Student: The target is the transcriptional regulator MntR from the PVC group, with this sequence: MGDLSASQEDYLEAILRIQQEKGTVHAKEIADRLQVTRPSVTGALQMLDGEGMVHYAPYDVVTLSQKGIKVAEDVVRRHEALREFFVRILDVPADEATRAACAMEHALSPDILKRLIGFLKQSRKEGA

The starting minibinder is: RRFRRLFRAFADADDDDDQLEALADILRSALKDGLNPGVKKILIMIFAAFIDKHAKKNGNKAGMADLKEEIEELKAA

Structure prediction before any mutation:
């Protein structure tokens, strides 16, 4: 149940972001965004479908299940919090901050995320 | 400012060992120069979690043990 890999979390995040950008998600777009082969995407989507995270429908259409949405939204929250910390607090350039956040987001627990978000909110109020 | 070069090294790292070494360099740099205590606490918390996750994945590599000891020393400071 809680054994999704970092790679699987990356797929769920990508699907959510493409859906928000374009409305409909196809396997081809996932491959382009994640810079992976289409056979790799197909295999990953089949596994995620089997775990109840996505619906991999005919005509190459991909949607998130309710479980998949929850996971994807959590990954996005972790990513955005890390990126803000690196950019605004540590003055890291956006490109490096995004790549670092992608690498580290999978290690953040709910407790760490809560503390990070709280720190970022307080920092914004102080005008730091 | 000084984090640009160090974060670039982390972002460009091709394997786990290089990634962890880059994180250690970032941590050492951040803590040497008297970074704000609140920022330091958040940074240690994040990096410790990442290192712990990689320790479980990679077993008992010597470089991993050194990083863990360094994190514990920084927490105690």
């Amino acid at each position: 149940m809680g054994d999704l890999s970092a790679s699987q979390e990356d797929y769920l995040e990508a699907i959510l972001r493409i859906q928000q950008e374009k409305g409909t998600v196809h396997a081809k777009e996932i491959a382009d965004r994640l810079q992976v082969t289409r056979p790799s995407v197909t295999g990953a989507l089949q596994m995620l479908d089997g775990e109840g995270m996505v619906h991999y429908a005919p005509y190459d259409v991909v949607t998130l299940s309710q479980k998949g949405i929850k996971v994807a939204e959590d990954v996005v929250r972790r990513h955005e919090a890390l990126r803000e910390f690196f950019v605004r607090i540590l003055d890291v350039p956006a490109d490096e901050a995004t790549r670092a956040a992608c690498a580290m987001e999978h290690a953040l627990s709910p407790d760490i995320l809560k503390r990070l978000i709280g720190f970022l909110k307080q920092s914004r109020k102080e005008g730091a | 400012r000084r984090f640009r070069r160090l974060f670039r090294a982390f972002a460009d790292a091709d394997d786990d060992d290089d990634q962890l070494e880059a994180l250690a360099d970032i941590l050492r740099s951040a803590l040497k120069d008297g970074l704000n205590p609140g920022v330091k606490k958040i940074l240690i918390m994040i990096f410790a979690a990442f290192i712990d996750k990689h320790a479980k994945k990679n077993g008992n590599k010597a470089g991993m043990a050194d990083l863990k000891e360094e994190i514990e020393e920084l927490k105690a400071a």

Tutor: All the structures and binding effects we discuss are computed, not measured.

Student: Which way does the binder change Ile42Asn move predicted binding?

Tutor: Neither way, so the starting design remains our template. In the binder's third helix, Asn42 lies against target Phe85 and Phe119 just as isoleucine does, which suggests this spot tolerates some polarity.

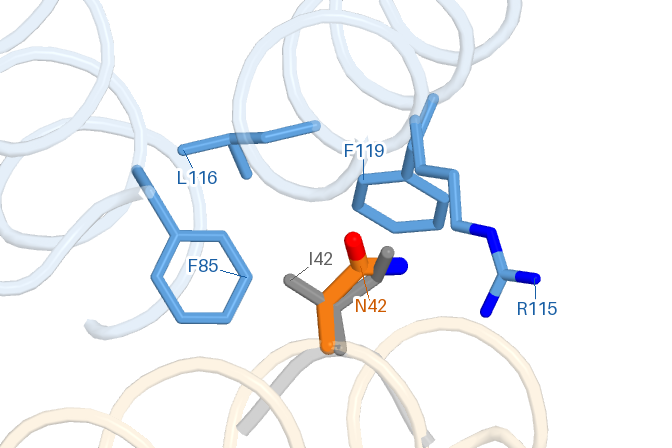
Ile42Asn beside target Phe85 and Phe119, with the old side chain gray, the new one orange and target residues blue. In every panel, a dashed line is a polar contact in that particular model; the text follows the consensus of the predictions, so the two can differ.

Student: Does Phe3Leu with Phe47Tyr leave predicted binding unchanged?

Tutor: No, it goes down. Position 3, in the first helix, only grazes target Leu90 either way. In the third helix, Phe47 rests on target Met104, while tyrosine finds no stable partner. Its hydroxyl may suit that greasy spot poorly, though either change could be responsible.

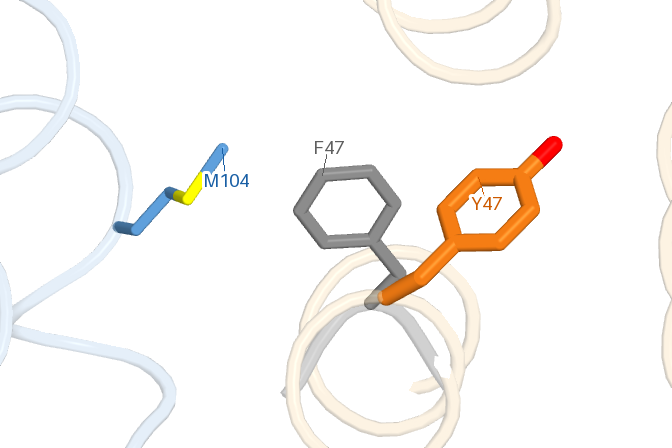
Phe47Tyr near target Met104.

Student: Is Phe7Met with Phe50Leu predicted to strengthen or weaken binding?

Tutor: To weaken it greatly, leaving no reliable binding arrangement. In the template, first-helix Phe7 nestles among target Phe86, Leu90, Val92 and Ala100, and third-helix Phe50 covers target Met104 and Ala107. Smaller, nonaromatic replacements probably cannot fill both sites.

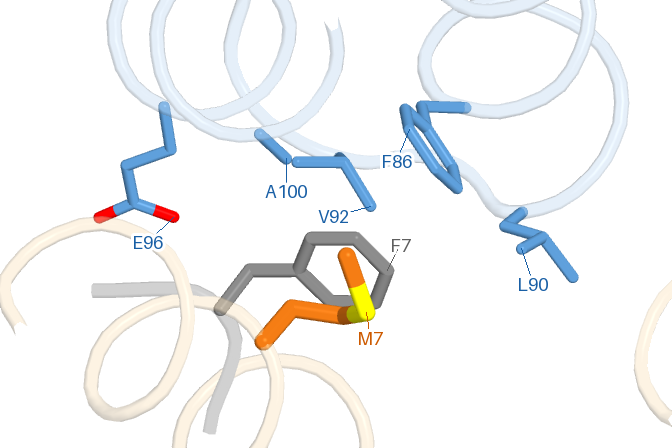
Phe7Met among target Phe86, Leu90, Val92 and Ala100.

Student: What is the expected direction for Phe10Met?

Tutor: Downward. From the first helix, Phe10 spans target Ala100, Ala103 and Met104, whereas methionine keeps only Ala100. A broad ring seems to cover this shallow surface better than a flexible chain.

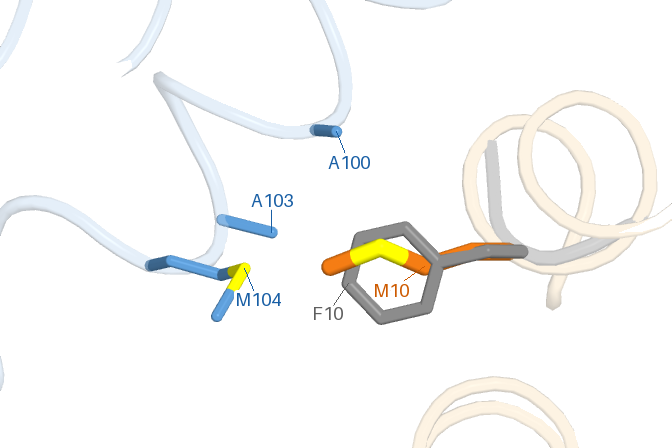
Phe10Met beside target Ala100, Ala103 and Met104.

Student: Does modelled binding stay the same with Phe7Trp and Lys53Gln?

Tutor: Yes, roughly. Tryptophan keeps the hydrophobic partners of Phe7, so that pocket apparently accepts a larger ring. In the third helix, Gln53 preserves lysine's hydrogen bond to the backbone of target His106 and its contact with Ala107, and also leans on His106.

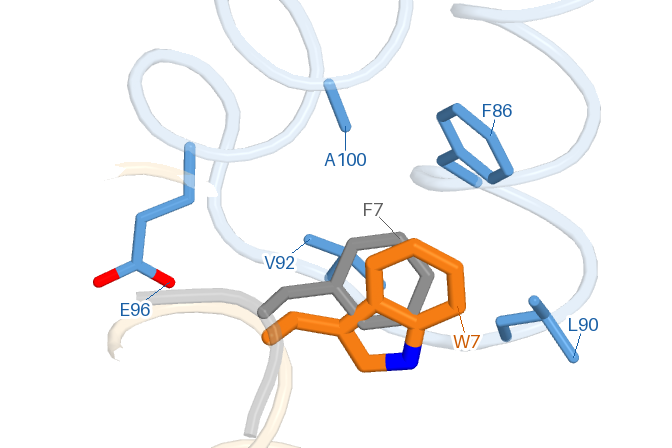
Phe7Trp among target Phe86, Leu90, Val92 and Ala100.

Student: Should Phe3Arg, Gln19His and Ile42Val together strengthen or weaken binding?

Tutor: They are predicted to weaken it. Arg3 still skims target Leu90, second-helix His19 sits more firmly on target Ala103 than glutamine does, and Val42 retains target Phe85 and Phe119. These contacts don't explain the decline.

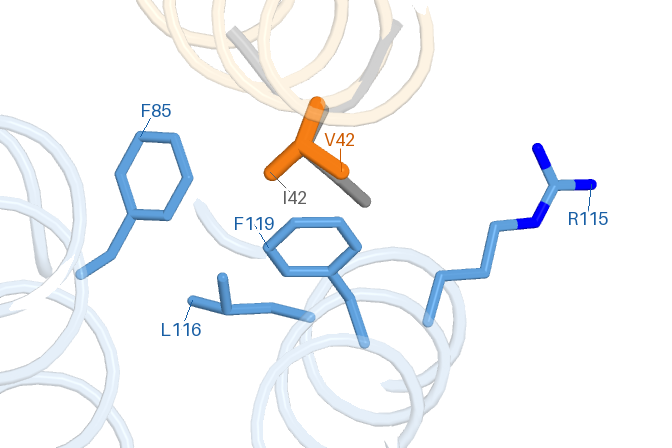
Ile42Val beside target Phe85 and Phe119.

Student: Where do Asp12Gly and Ile46Leu take predicted binding?

Tutor: Down. Glycine removes the first helix's salt bridge to target Arg99 and may loosen that helix. In the third helix, Leu46 keeps target Leu82 and Phe85 but misses Leu116, which isoleucine reaches. Binder Phe50 also loses target Ala107. Either change could be costly.

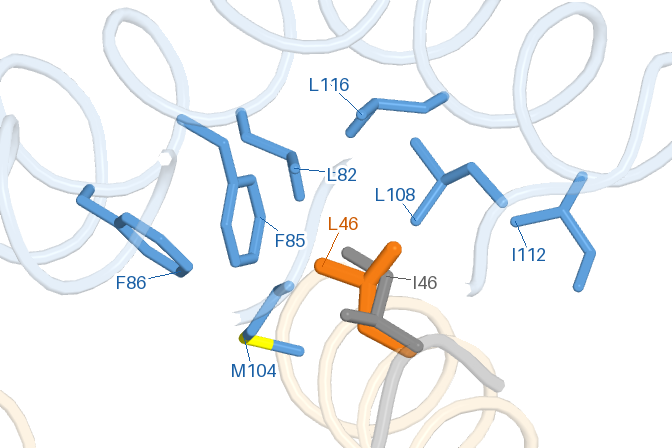
Ile46Leu near target Leu82, Phe85 and Leu116.

Student: Does Val39Tyr leave computed binding unchanged?

Tutor: Yes, more or less. Third-helix Val39 touches target Phe85, Ile89 and Phe119. Tyrosine gives up Phe85, but binder Leu35 gains target Leu90, perhaps compensating.

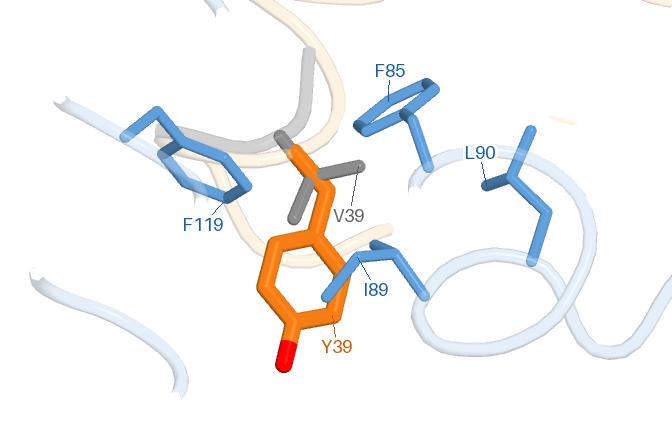
Val39Tyr near target Phe85, Ile89 and Phe119.

Student: Is Val39Met predicted to bind more strongly or more weakly?

Tutor: More weakly. Like tyrosine, methionine keeps target Ile89 and Phe119 and loses Phe85, but here nothing new makes up for it. Binder Ala11 also loses its backbone hydrogen bond to target Arg99, though that happens harmlessly with Ile42Asn.

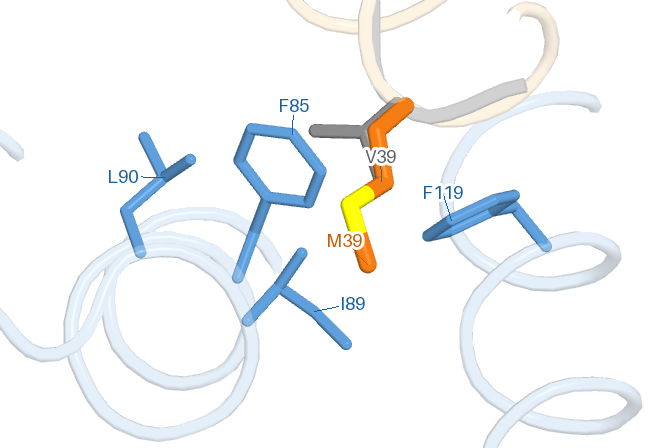
Val39Met near target Phe85, Ile89 and Phe119.

Student: Which way does binding move with Phe3Trp, Asp12Lys and Ala49Tyr?

Tutor: Sharply down in the prediction, with no dependable pose. Lys12 replaces the salt bridge to target Arg99 with a like charge. Positions 3 and 49 gain bulk where the template only brushes the target, at Leu90 and at Ala107 and Ile112, respectively. Repulsion and crowding are both plausible.

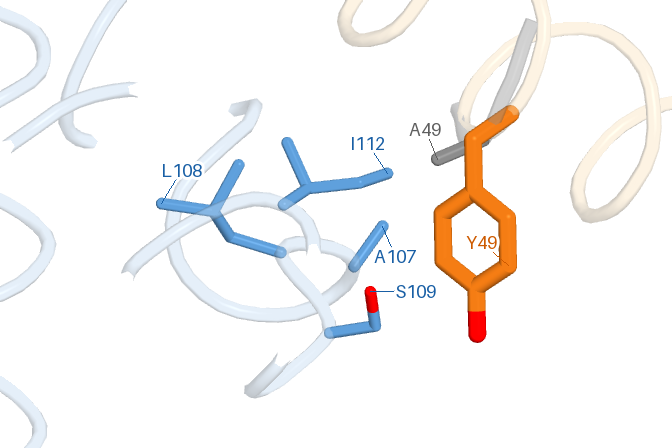
Ala49Tyr near target Ala107 and Ile112.

Student: Do Met45Ile and Ile46His leave predicted binding as it is?

Tutor: No, it falls steeply, and the binder's placement becomes uncertain. In the template's third helix, Met45 lies along target Ile112 and Arg115, and Ile46 sits among Leu82, Phe85 and Leu116. Polar histidine probably suits that oily patch badly, though the shorter Ile45 may contribute.

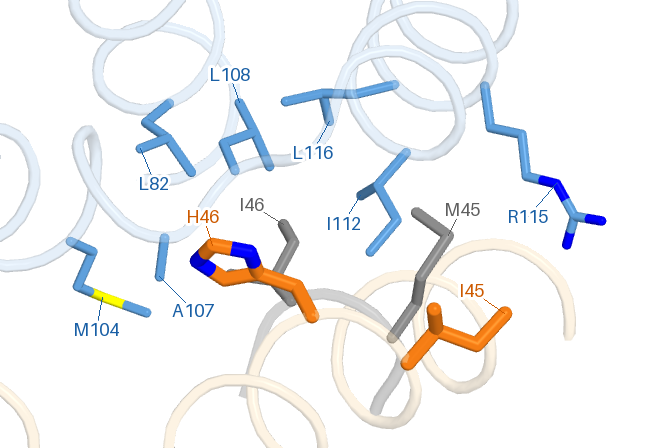
Met45Ile and Ile46His near target Leu82, Ile112, Arg115 and Leu116.

Student: Is Ala49Leu with Phe50Tyr expected to strengthen or weaken binding?

Tutor: To weaken it. Leu49 makes only glancing contacts, while Tyr50 keeps target Met104 but loses Ala107. Binder Lys53 lets go of target His106 and Ala107 too, so the added bulk may displace this stretch of the third helix.

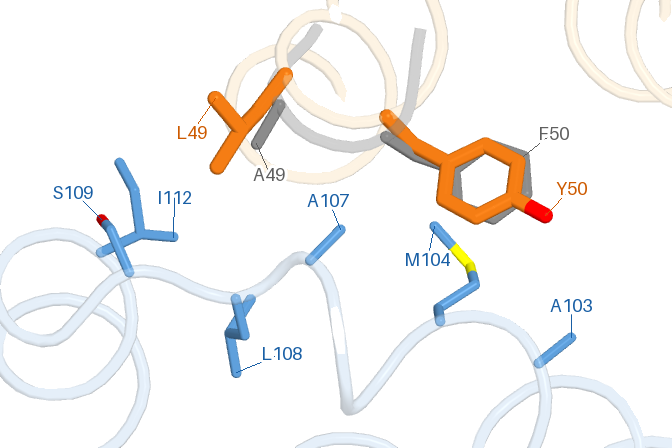
Ala49Leu and Phe50Tyr near target Met104, Ala107 and Ile112.

Student: What direction is predicted for Arg1Leu, Ile42Val and Lys53Ala?

Tutor: No real shift. Leu1, at the binder's tip, grazes target Asp91 as arginine does, and Val42 keeps target Phe85 and Phe119. Ala53 still touches target Ala107 but drops the hydrogen bond to His106, which therefore looks dispensable.

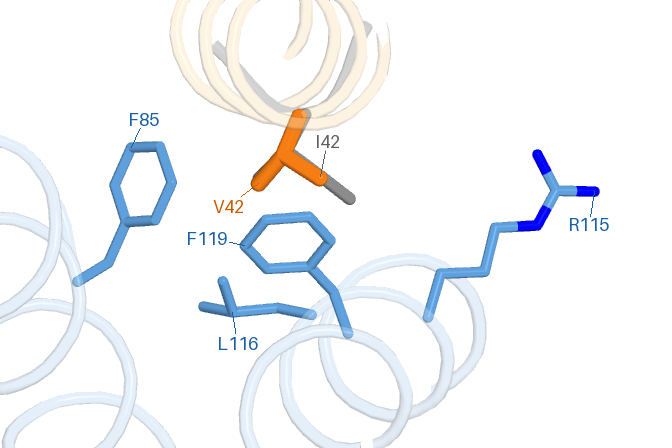
Ile42Val beside target Phe85 and Phe119.

Student: Does Arg4Asn leave modelled binding unchanged?

Tutor: Yes, essentially. Both side chains rest on target Pro93 from the first helix, so the positive charge seems unnecessary.

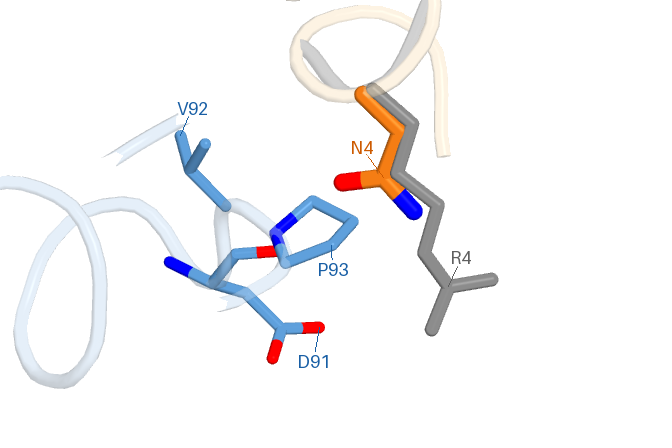
Arg4Asn beside target Pro93.

Student: Is Arg1Ser predicted to strengthen or weaken binding?

Tutor: To strengthen it, and this mutant becomes the template. Serine brushes target Leu90 as well as the Asp91 that arginine grazes. A small polar residue may fit this loop better, but such light contacts hardly explain the gain.

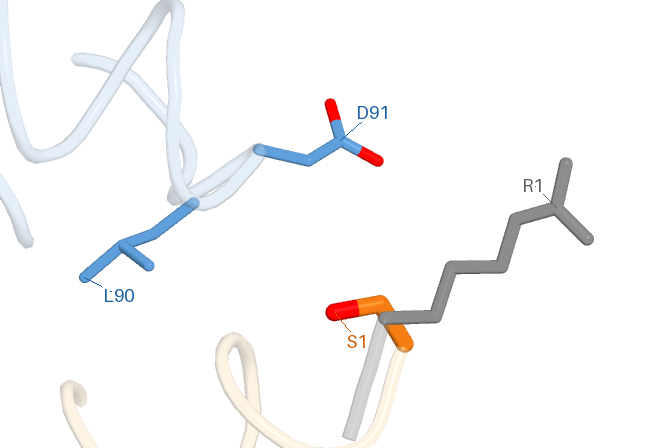
Arg1Ser near target Leu90 and Asp91.

Student: Which way do Leu23Val, Arg28Lys and Lys53Trp move predicted binding?

Tutor: Upward, and all three join the template. Second-helix positions 23 and 28 have no lasting target contact just before or after these changes. Lys53 by now rests only on target Ala107, while tryptophan also covers Ala6 and His106. Its broad ring is a likely contributor, though it isn't tested alone. Binder Ile46 meanwhile trades target Leu116 for Phe86.

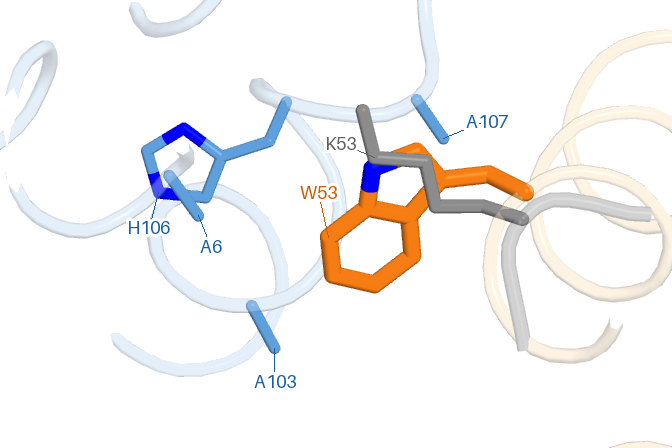
Lys53Trp beside target Ala6, His106 and Ala107.

Student: Does Phe47Leu with Gly59Asp leave computed binding unchanged?

Tutor: No, it goes up, and both enter the template. Leu47 has less contact with target Met104 than phenylalanine, and position 59, in a loop, has no steady partner either way. Binder Ile46 regains target Leu116 while leaving Phe86 and Met104. The third helix may settle better, but the cause is unclear.

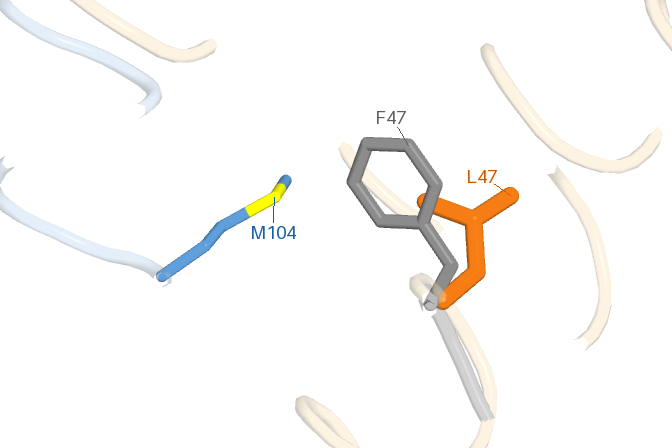
Phe47Leu near target Met104.

Student: Is Arg4Phe expected to strengthen or weaken binding?

Tutor: Neither, so the template stays. Phenylalanine keeps target Pro93 and adds Glu96, and binder Ser1 gains a hydrogen bond to the backbone of target Asp91. Extra contacts at this edge apparently add little.

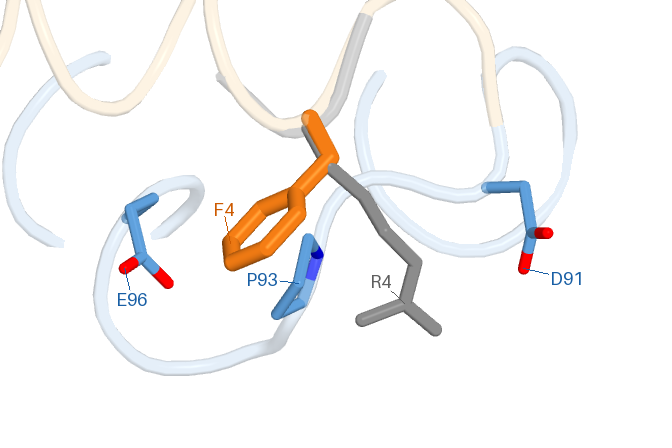
Arg4Phe near target Asp91, Pro93 and Glu96.

Student: Which design is best overall?

Tutor: The one carrying Arg1Ser, Leu23Val, Arg28Lys, Phe47Leu, Lys53Trp and Gly59Asp. It is predicted to bind far better than the start, with a confidently modelled interface. Its sequence is: SRFRRLFRAFADADDDDDQLEAVADILKSALKDGLNPGVKKILIMILAAFIDWHAKKNDNKAGMADLKEEIEELKAA

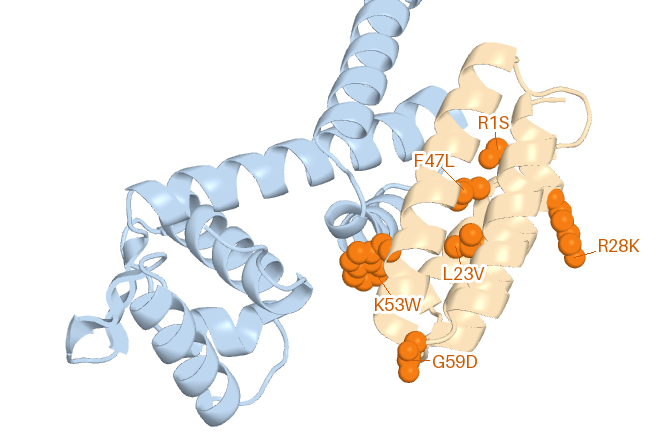
The final complex, with the target pale blue, the binder pale orange and the changed side chains as orange spheres.

Student: What does this target want from a binder?

Tutor: The predictions favor hydrophobic coverage from the first and third helices. Keep aromatic rings at binder positions 7, 10 and 50, facing the target surface from Phe86 and Leu90 across to Met104 and Ala107. Keep Val39, Met45 and Ile46 against the patch around target Phe85, Ile112 and Leu116, and acidic Asp12 opposite target Arg99. The best design also has a small serine at position 1, leucine at 47 and tryptophan at 53, while positions 4 and 42 look tolerant.

The predictions argue against methionine at 10 or 39. Less certainly, since these come with other changes, avoid histidine at 46, tyrosine at 47 or 50, bulk at 49 and a positive charge at 12.